Side-chain swaps in an antibody Fv against a Bacillota Se/S carrier-like protein

The target was a putative Se/S carrier protein-like domain-containing protein from Bacillota.

Target sequence: MNLDSYYVATFYSTNYALKCEKILKTKNLNIKLIPVPRQVSSNCGLAARFSPECLSIFLDLCKEGTIEVEGVYSVEKDGKSLTFTELDLT

Starting Fv, with heavy (HC) and light (LC) chains each numbered sequentially: VH: EVQLVESGGGLVQPGGSLRLSCAASGFPLGYKWIHWVRQAPGKGLEWVAEFLKKDDSIYYADSVKGRFTISADTSKNTAYLQMNSLRAEDTAVYYCARANLTITETQIQKNLAYWGQGTLVTVSS VL: DIQMTQSPSSLSASVGDRVTITCRASQSIDNALAWYQQKPGKAPKLLIYSADRLRSGVPSRFSGSRSGTDFTLTISSLQPEDFATYYCQQVFALPSTFGQGTKVEIK

The predicted pose of the binder on its target:
Amino acid sequence: MNLDSYYVATFYSTNYALKCEKILKTKNLNIKLIPVPRQVSSNCGLAARFSPECLSIFLDLCKEGTIEVEGVYSVEKDGKSLTFTELDLT
Amino acid sequence: EVQLVESGGGLVQPGGSLRLSCAASGFPLGYKWIHWVRQAPGKGLEWVAEFLKKDDSIYYADSVKGRFTISADTSKNTAYLQMNSLRAEDTAVYYCARANLTITETQIQKNLAYWGQGTLVTVSS
Amino acid sequence: DIQMTQSPSSLSASVGDRVTITCRASQSIDNALAWYQQKPGKAPKLLIYSADRLRSGVPSRFSGSRSGTDFTLTISSLQPEDFATYYCQQVFALPSTFGQGTKVEIK
């Protein structure tokens, strides 16, 4: 992944986003809550952004049910625009 | 894990009605695009309908518009396809599917990543 | 409506062969094309999305490419489990449409 690649997780509600942030901070994972990108329709206005080094741990937490997300997107630059690709969470 | 299971297929006479179910597990159904795709025996795939419950976005193929209705019961995590005024050409295996999205500035591509096993509908005298 | 013309309708091949299947869109669809594999009695499986992006878990012998409105699925070295019917689907505009399918059979 280059420096312009990252991941965005969306949530069912603000409570899910805040629970996710709390859990990830107790595990010393570097995530940032951001406004949900305008390209992505989401049930709440918060999303979590994180770098590629966090991806495998993040997905494991989703798989085991520790955190709950609406979806996770990889974000890539496509010319001057962004492309969001939904990941398989299995 | 994500699973979709169709049910409700069977034999029905022309002009009859049938309701198909698509039971979802591993995700809340109302937050993902759910599609119906059919395949007549020995034939290819045909898109029938797609639907996102959370914003009530519903689209149908012209061949079924006015006869078929998508709905969902989120308490049962189940989508439905109500089929009325059935015709012989509606005979097919009916699949439900869930899309994964690819989103750009100009497009939302709905790629059918998860499929049920299908349920057979036979419309015959 | 956008028509997807898939060719060939069938082909015979041996294990180890390079197989090429094409879809042509009746108008521009950018890269909004998916490829599916279907075995008899089973649901389709998504292989390729956005014309050339391999879905996670799909073997790397599968690849997709685009030249204008012409799209190609390639299997670099055919394996026994690859004998199936393949479909393209445009996901650019409603109604979404599939190609007619290509059956890949044992020679």
């Amino acid at each position: 992944m280059n420096l312009d690649s990252y991941y965005v997780a969306t949530f069912y509600s603000t409570n899910y986003a805040l629970k996710c942030e709390k859990i990830l901070k107790t595990k010393n994972l570097n995530i940032k809550l951001i406004p949900v990108p305008r390209q992505v329709s989401s049930n709440c206005g918060l999303a979590a952004r994180f770098s590629p080094e966090c991806l495998s741990i993040f997905l494991d937490l989703c798989k085991e049910g520790t955190i709950e997300v609406e979806g996770v997107y990889s974000v890539e630059k496509d010319g001057k625009s962004l492309t969001f690709t939904e990941l398989d969470l299995t | 894990e994500v699973q979709l299971v169709e049910s409700g297929g069977g034999l029905v006479q022309p002009g009859g009605s049938l309701r198909l179910s698509c039971a979802a597990s591993g995700f809340p159904l109302g937050y993902k695009w759910i599609h119906w795709v059919r395949q007549a025996p020995g034939k290819g795939l045909e898109w029938v309908a797609e639907f996102l419950k959370k914003d009530d976005s519903i689209y149908y193929a012209d061949s079924v518009k006015g006869r078929f209705t998508i709905s969902a019961d989120t308490s049962k995590n189940t989508a439905y396809l109500q089929m009325n005024s059935l015709r012989a050409e509606d005979t097919a295996v009916y699949y439900c599917a869930r899309a994964n999205l690819t989103i750009t500035e100009t497009q939302i591509q709905k790629n059918l990543a998860y499929w049920g096993q299908g349920t057979l509908v036979t419309v015959s005298s | 409506d956008i028509q997807m013309t898939q060719s060939p309708s069938s082909l015979s091949a041996s294990v180890g062969d390079r197989v090429t299947i094409t879809c042509r869109a009746s108008q521009s669809i950018d890269n909004a094309l998916a490829w599916y594999q279907q075995k008899p009695g089973k649901a389709p499986k998504l292989l390729i999305y956005s014309a050339d992006r391999l879905r996670s878990g799909v073997p790397s012998r599968f690849s997709g490419s685009r030249s204008g409105t012409d799209f190609t699925l390639t299997i670099s070295s055919l394996q026994p489990e690859d004998f199936a019917t393949y479909y393209c689907q445009q996901v650019f505009a409603l109604p979404s449409t599939f190609g007619q399918g290509t059956k890949v059979e044992i020679k």

Nothing was measured experimentally; all structures and binding effects are computational predictions.

Round 1 combined HC Tyr31→Gly, Lys54→Ala and Ile103→Leu, and predicted affinity fell sharply from the starting design, which stayed the reference. Glycine gave up the ring's packing against target Tyr12, Asn43 and Glu70, and alanine removed a salt bridge to Glu70. Leucine added contact with target Tyr73 and Phe84, but the losses around Glu70 probably outweighed it.

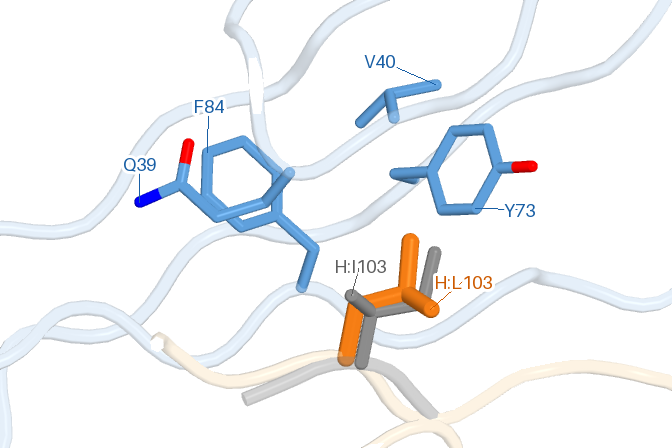
HC Ile103→Leu, with the old side chain gray, the new one orange, and target Gln39, Val40, Tyr73 and Phe84 blue. Throughout, dashed lines are the polar contacts of just the one model drawn; the text follows the consensus of the predictions, so the two can differ.

Compared with the reference, round 2's HC Tyr31→Arg and LC Arg53→Tyr showed a loss of predicted affinity. HC Arg31 paired with target Glu70 but left Tyr12, while LC Tyr53 replaced a salt bridge to target Glu76 with a hydrogen bond. Either the missing aromatic packing or the lost light-chain charge could have been responsible.

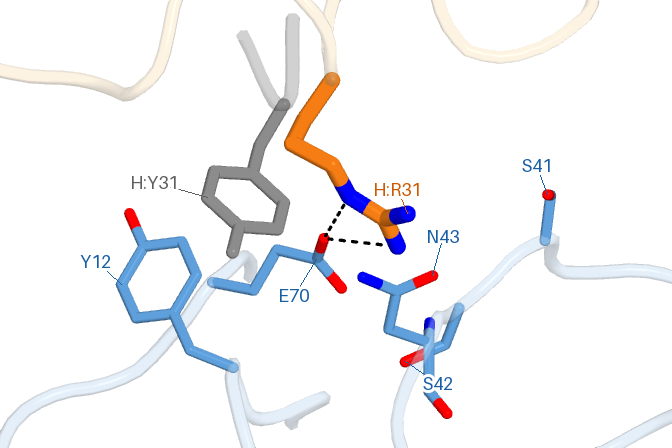
HC Tyr31→Arg beside target Tyr12, Asn43 and Glu70.

Round 3 brought HC Thr102→Val and Tyr114→Arg, and the computed consequence was a gain in binding. Where tyrosine had hydrogen-bonded to target Asp88, arginine formed a salt bridge and also reached the Leu89 backbone, although HC Asn100 lost its bond to Asp88. HC position 102 only grazed the target before and after, so charge pairing seemed the likelier explanation. Both swaps entered the reference.

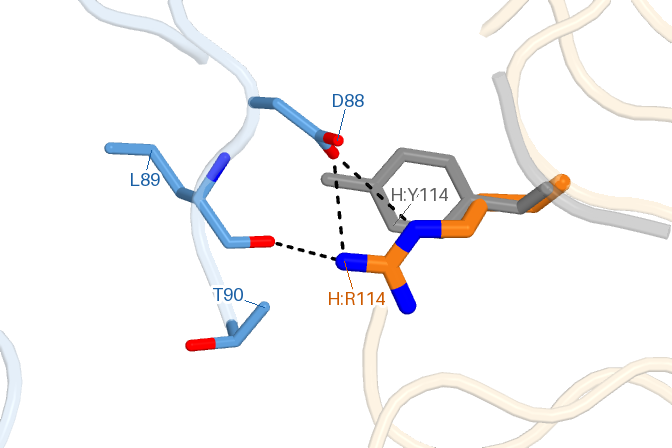
HC Tyr114→Arg with target Asp88, Leu89 and Thr90.

Round 4 evaluated HC Arg98→Tyr and Ile103→Ser, which left modelled binding about the same and were not kept. HC Arg98 had only a marginal contact to lose. Serine preserved the main-chain hydrogen bond to target Phe84 and traded Val40 packing for a bond to the Gln39 backbone. That may have helped offset contacts lost by HC Lys32 and Glu105.

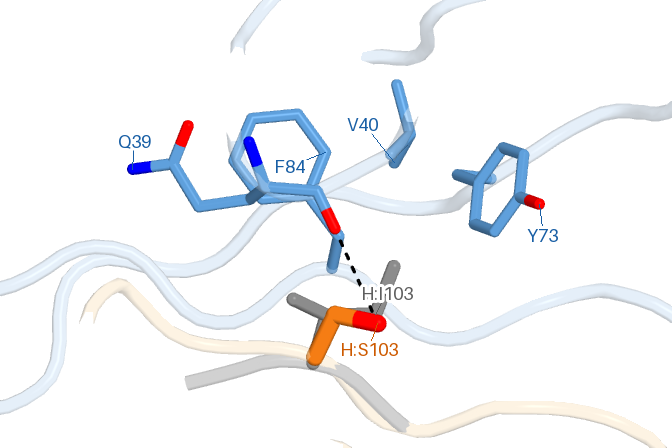
HC Ile103→Ser among target Gln39, Val40, Tyr73 and Phe84.

In the round 5 prediction, HC Tyr31→Leu with LC Arg53→Lys appeared to compromise binding, so the reference stood. Leucine did not reach target Tyr12, and lysine dropped the salt bridge to target Glu76. HC Lys32 and Lys54 also lost their bonds to target Glu70, suggesting that the tyrosine ring had helped organize its neighbours.

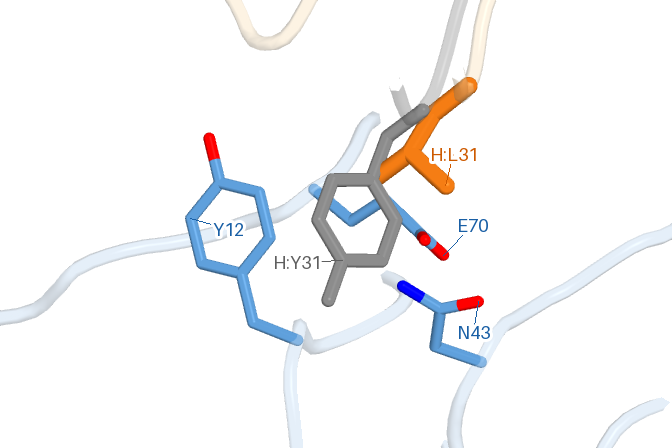
HC Tyr31→Leu near target Tyr12, Asn43 and Glu70.

When the binder carried HC Pro28→Arg and LC Arg55→Gln in round 6, predicted affinity rose, and this became the reference. The long arginine still lay against target Tyr12 while adding a hydrogen bond to Tyr16 and a salt bridge to Glu68. LC Gln55 kept only a hydrogen bond to target Asp88, but HC Arg98 now formed a salt bridge there, plausibly covering for the removed charge.

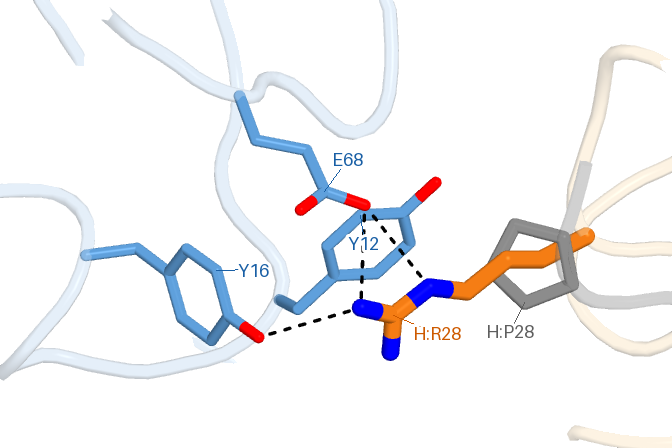
HC Pro28→Arg with target Tyr12, Tyr16 and Glu68.

Against that reference, round 7's HC Tyr31→Trp and Leu101→Ile showed essentially no change in predicted affinity and were set aside. Tryptophan maintained packing on target Tyr12 and Glu70, consistent with another aromatic ring serving there. Isoleucine retained the backbone bonds to target Glu86 and touched Tyr73. Contacts lost by HC Thr104 and Glu105 may have cancelled any benefit.

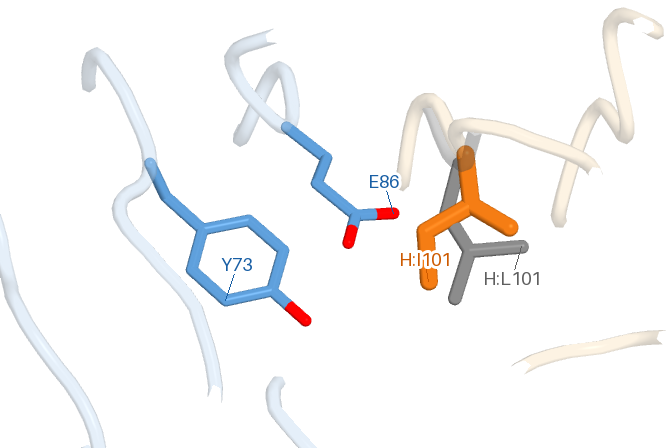
HC Leu101→Ile beside target Tyr73 and Glu86.

For HC Arg28→Lys and Leu101→Arg in round 8, the computed result was no real difference in binding, and neither was adopted. Lysine stayed on target Tyr12 but lost Tyr16 and Glu68. HC Arg101 gained a hydrogen bond to target Tyr73 and a salt bridge to Glu86. The effects may have balanced, or positive charge alone may have sufficed at HC position 28.

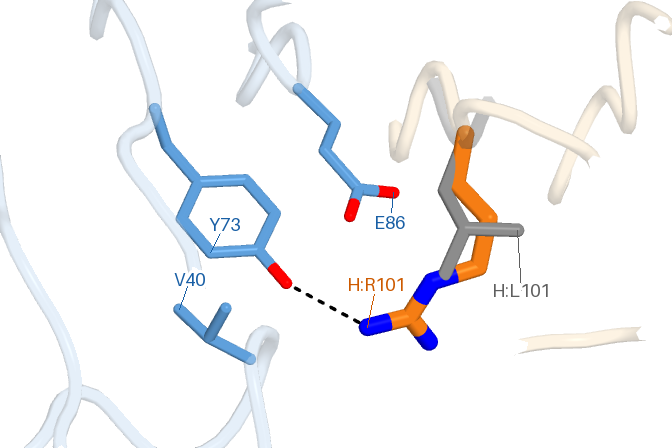
HC Leu101→Arg with target Val40, Tyr73 and Glu86.

Round 9 tested HC Arg28→Gln and Tyr31→Leu, which hurt predicted binding and were dropped. Neutral glutamine engaged neither Tyr16 nor Glu68 on the target. Leucine did contact target Tyr12 this time, yet the bridge from HC Lys54 to target Glu70 vanished again, hinting that touching Tyr12 was only part of the aromatic ring's job.

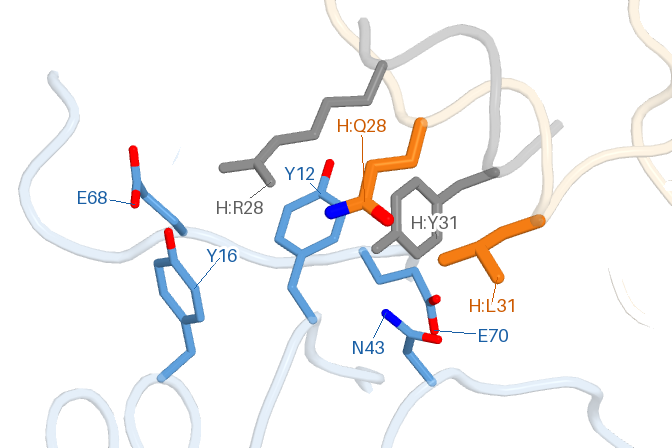
HC Arg28→Gln and Tyr31→Leu with target Tyr12, Tyr16, Asn43, Glu68 and Glu70.

As modelled in round 10, HC Arg28→Ala with Arg114→Tyr appeared to weaken binding, leaving the reference unchanged. Alanine was too short for target Tyr16 and Glu68, and tyrosine offered target Asp88 only a hydrogen bond. HC Arg98 also switched from target Asp88 to Glu86. Poorer charge pairing at both sites was a plausible cause.

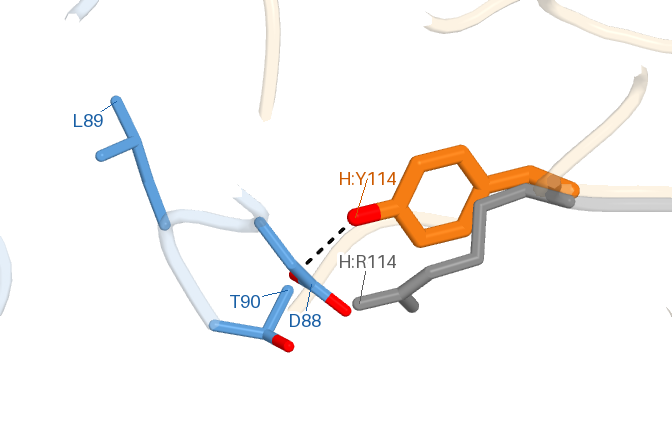
HC Arg114→Tyr near target Asp88, Leu89 and Thr90.

With HC Arg28→Thr and Ala99→Thr in round 11, expected affinity fell, and both were discarded. HC Thr28 hydrogen-bonded to target Tyr12, apparently a poor exchange for Tyr16 and Glu68. HC position 99 still only brushed target Glu86, though an indirect effect was possible, since HC Arg114 lost its bond to the target's Leu89 backbone.

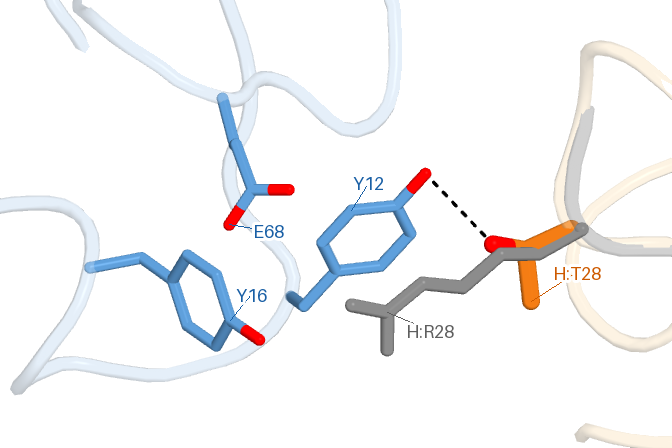
HC Arg28→Thr beside target Tyr12, Tyr16 and Glu68.

Relative to the reference, round 12's reversions HC Arg28→Pro, Val102→Thr and Arg114→Tyr showed a large loss of predicted affinity and were not retained. Salt bridges to target Glu68, Asp88 and Arg38 disappeared, along with hydrogen bonds to Tyr16 and Leu89. The swapped positions made much the same contacts as in round 10, so they did not explain the steeper drop.

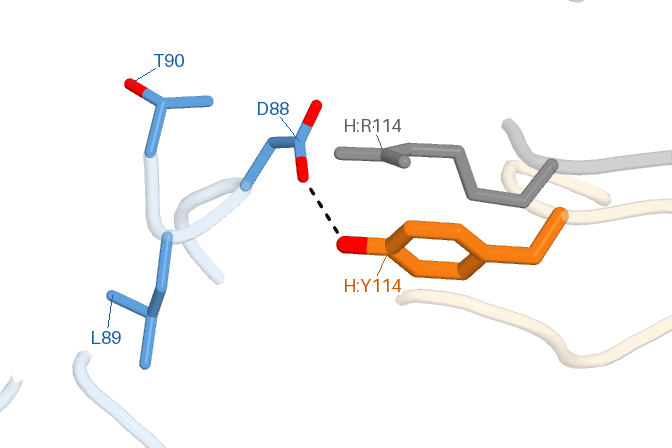
HC Arg114→Tyr shown with target Asp88, Leu89 and Thr90.

Round 13 introduced HC Arg28→Tyr, HC Leu101→Glu and LC Tyr49→Arg, and the computed outcome was weaker binding, so the reference held. HC Tyr28 kept only the packing on target Tyr12. Glutamate preserved the backbone bonds but put a negative charge beside target Glu86, probably causing repulsion. LC Arg49 rested on target Thr85 as tyrosine had, while LC Gln55 lost its bond to target Asp88.

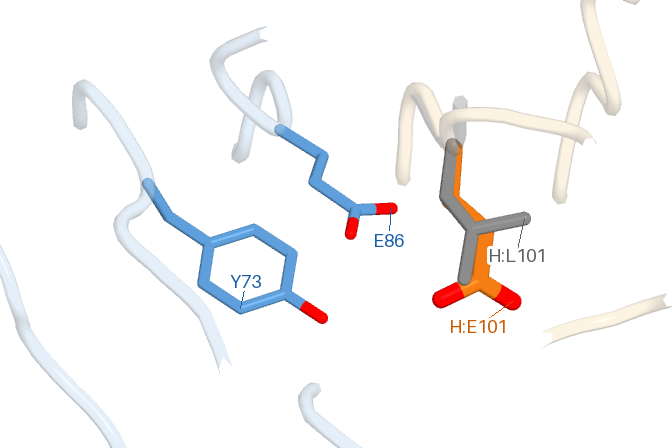
HC Leu101→Glu next to target Tyr73 and Glu86.

Round 14 evaluated HC Asn111→Arg, LC Arg53→Lys and LC Ala93→Ser, which helped predicted binding and formed the new reference. Arginine reached the target's Glu86 backbone, where asparagine had made no lasting contact. HC Val2, Arg98 and Ala113 also gained contacts with target Thr90, Leu89 and Asp88, respectively. Neither new LC residue engaged the target steadily, so the closer fit along its tail probably outweighed the lost Glu76 salt bridge.

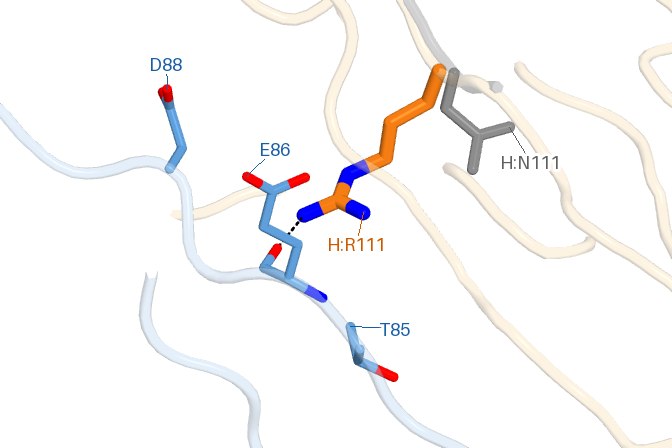
HC Asn111→Arg with target Thr85, Glu86 and Asp88.

By the round 15 prediction, HC Arg28→Gly with Ile103→Thr appeared to impair binding, and neither was kept. Glycine surrendered target Tyr12, Tyr16 and Glu68 altogether. Threonine held the Phe84 main-chain bond but exchanged packing on target Gln39 and Val40 for a bond to the Gln39 backbone. Serine had made a similar trade in the neutral round 4, making glycine the likelier cause.

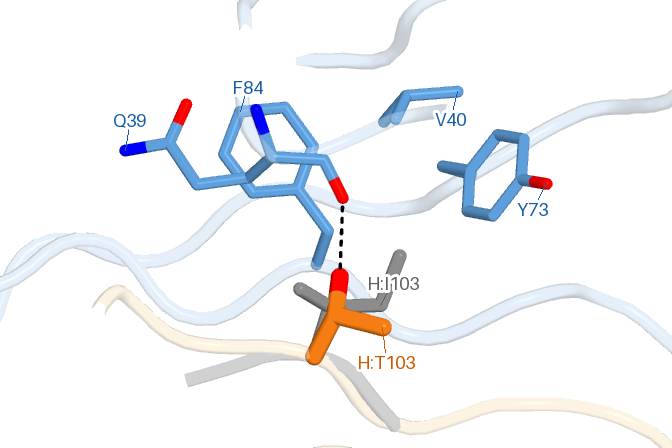
HC Ile103→Thr among target Gln39, Val40, Tyr73 and Phe84.

The best design overall came from round 14 and was predicted to bind far better than the start. It carried HC Pro28→Arg, Thr102→Val, Asn111→Arg and Tyr114→Arg, plus LC Arg53→Lys, Arg55→Gln and Ala93→Ser.

Final sequences: VH: EVQLVESGGGLVQPGGSLRLSCAASGFRLGYKWIHWVRQAPGKGLEWVAEFLKKDDSIYYADSVKGRFTISADTSKNTAYLQMNSLRAEDTAVYYCARANLVITETQIQKRLARWGQGTLVTVSS VL: DIQMTQSPSSLSASVGDRVTITCRASQSIDNALAWYQQKPGKAPKLLIYSADKLQSGVPSRFSGSRSGTDFTLTISSLQPEDFATYYCQQVFSLPSTFGQGTKVEIK

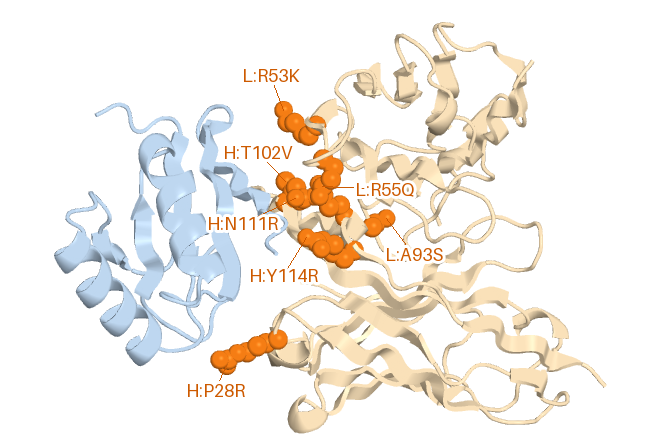
The whole final complex, with the target pale blue, the binder pale orange and side chains that differ from the start as orange spheres.

Because swaps always came in groups, preferences at single positions remained inferences. The predictions favored long, positive side chains placed to reach the target's acidic patches: HC Arg28 across target Tyr12, Tyr16 and Glu68, HC Arg114 at target Asp88, and HC Arg111 at the target's Glu86 backbone. They also favored an aromatic ring at HC position 31, with HC Lys32 and Lys54 holding target Glu70. Charge was not rewarded everywhere, since HC Arg31 appeared in a weaker design, and the salt bridges from LC Arg53 and Arg55 were given up in improved ones.

HC positions 101 and 103 gripped target Glu86 and Phe84 through the backbone, which may explain their latitude. Leucine, isoleucine or arginine at 101, and isoleucine or serine at 103, were compatible with similar predicted binding. The predictions argued against an uncharged residue at HC 28, a nonaromatic one at HC 31, a return to tyrosine at HC 114, and an acidic side chain beside target Glu86.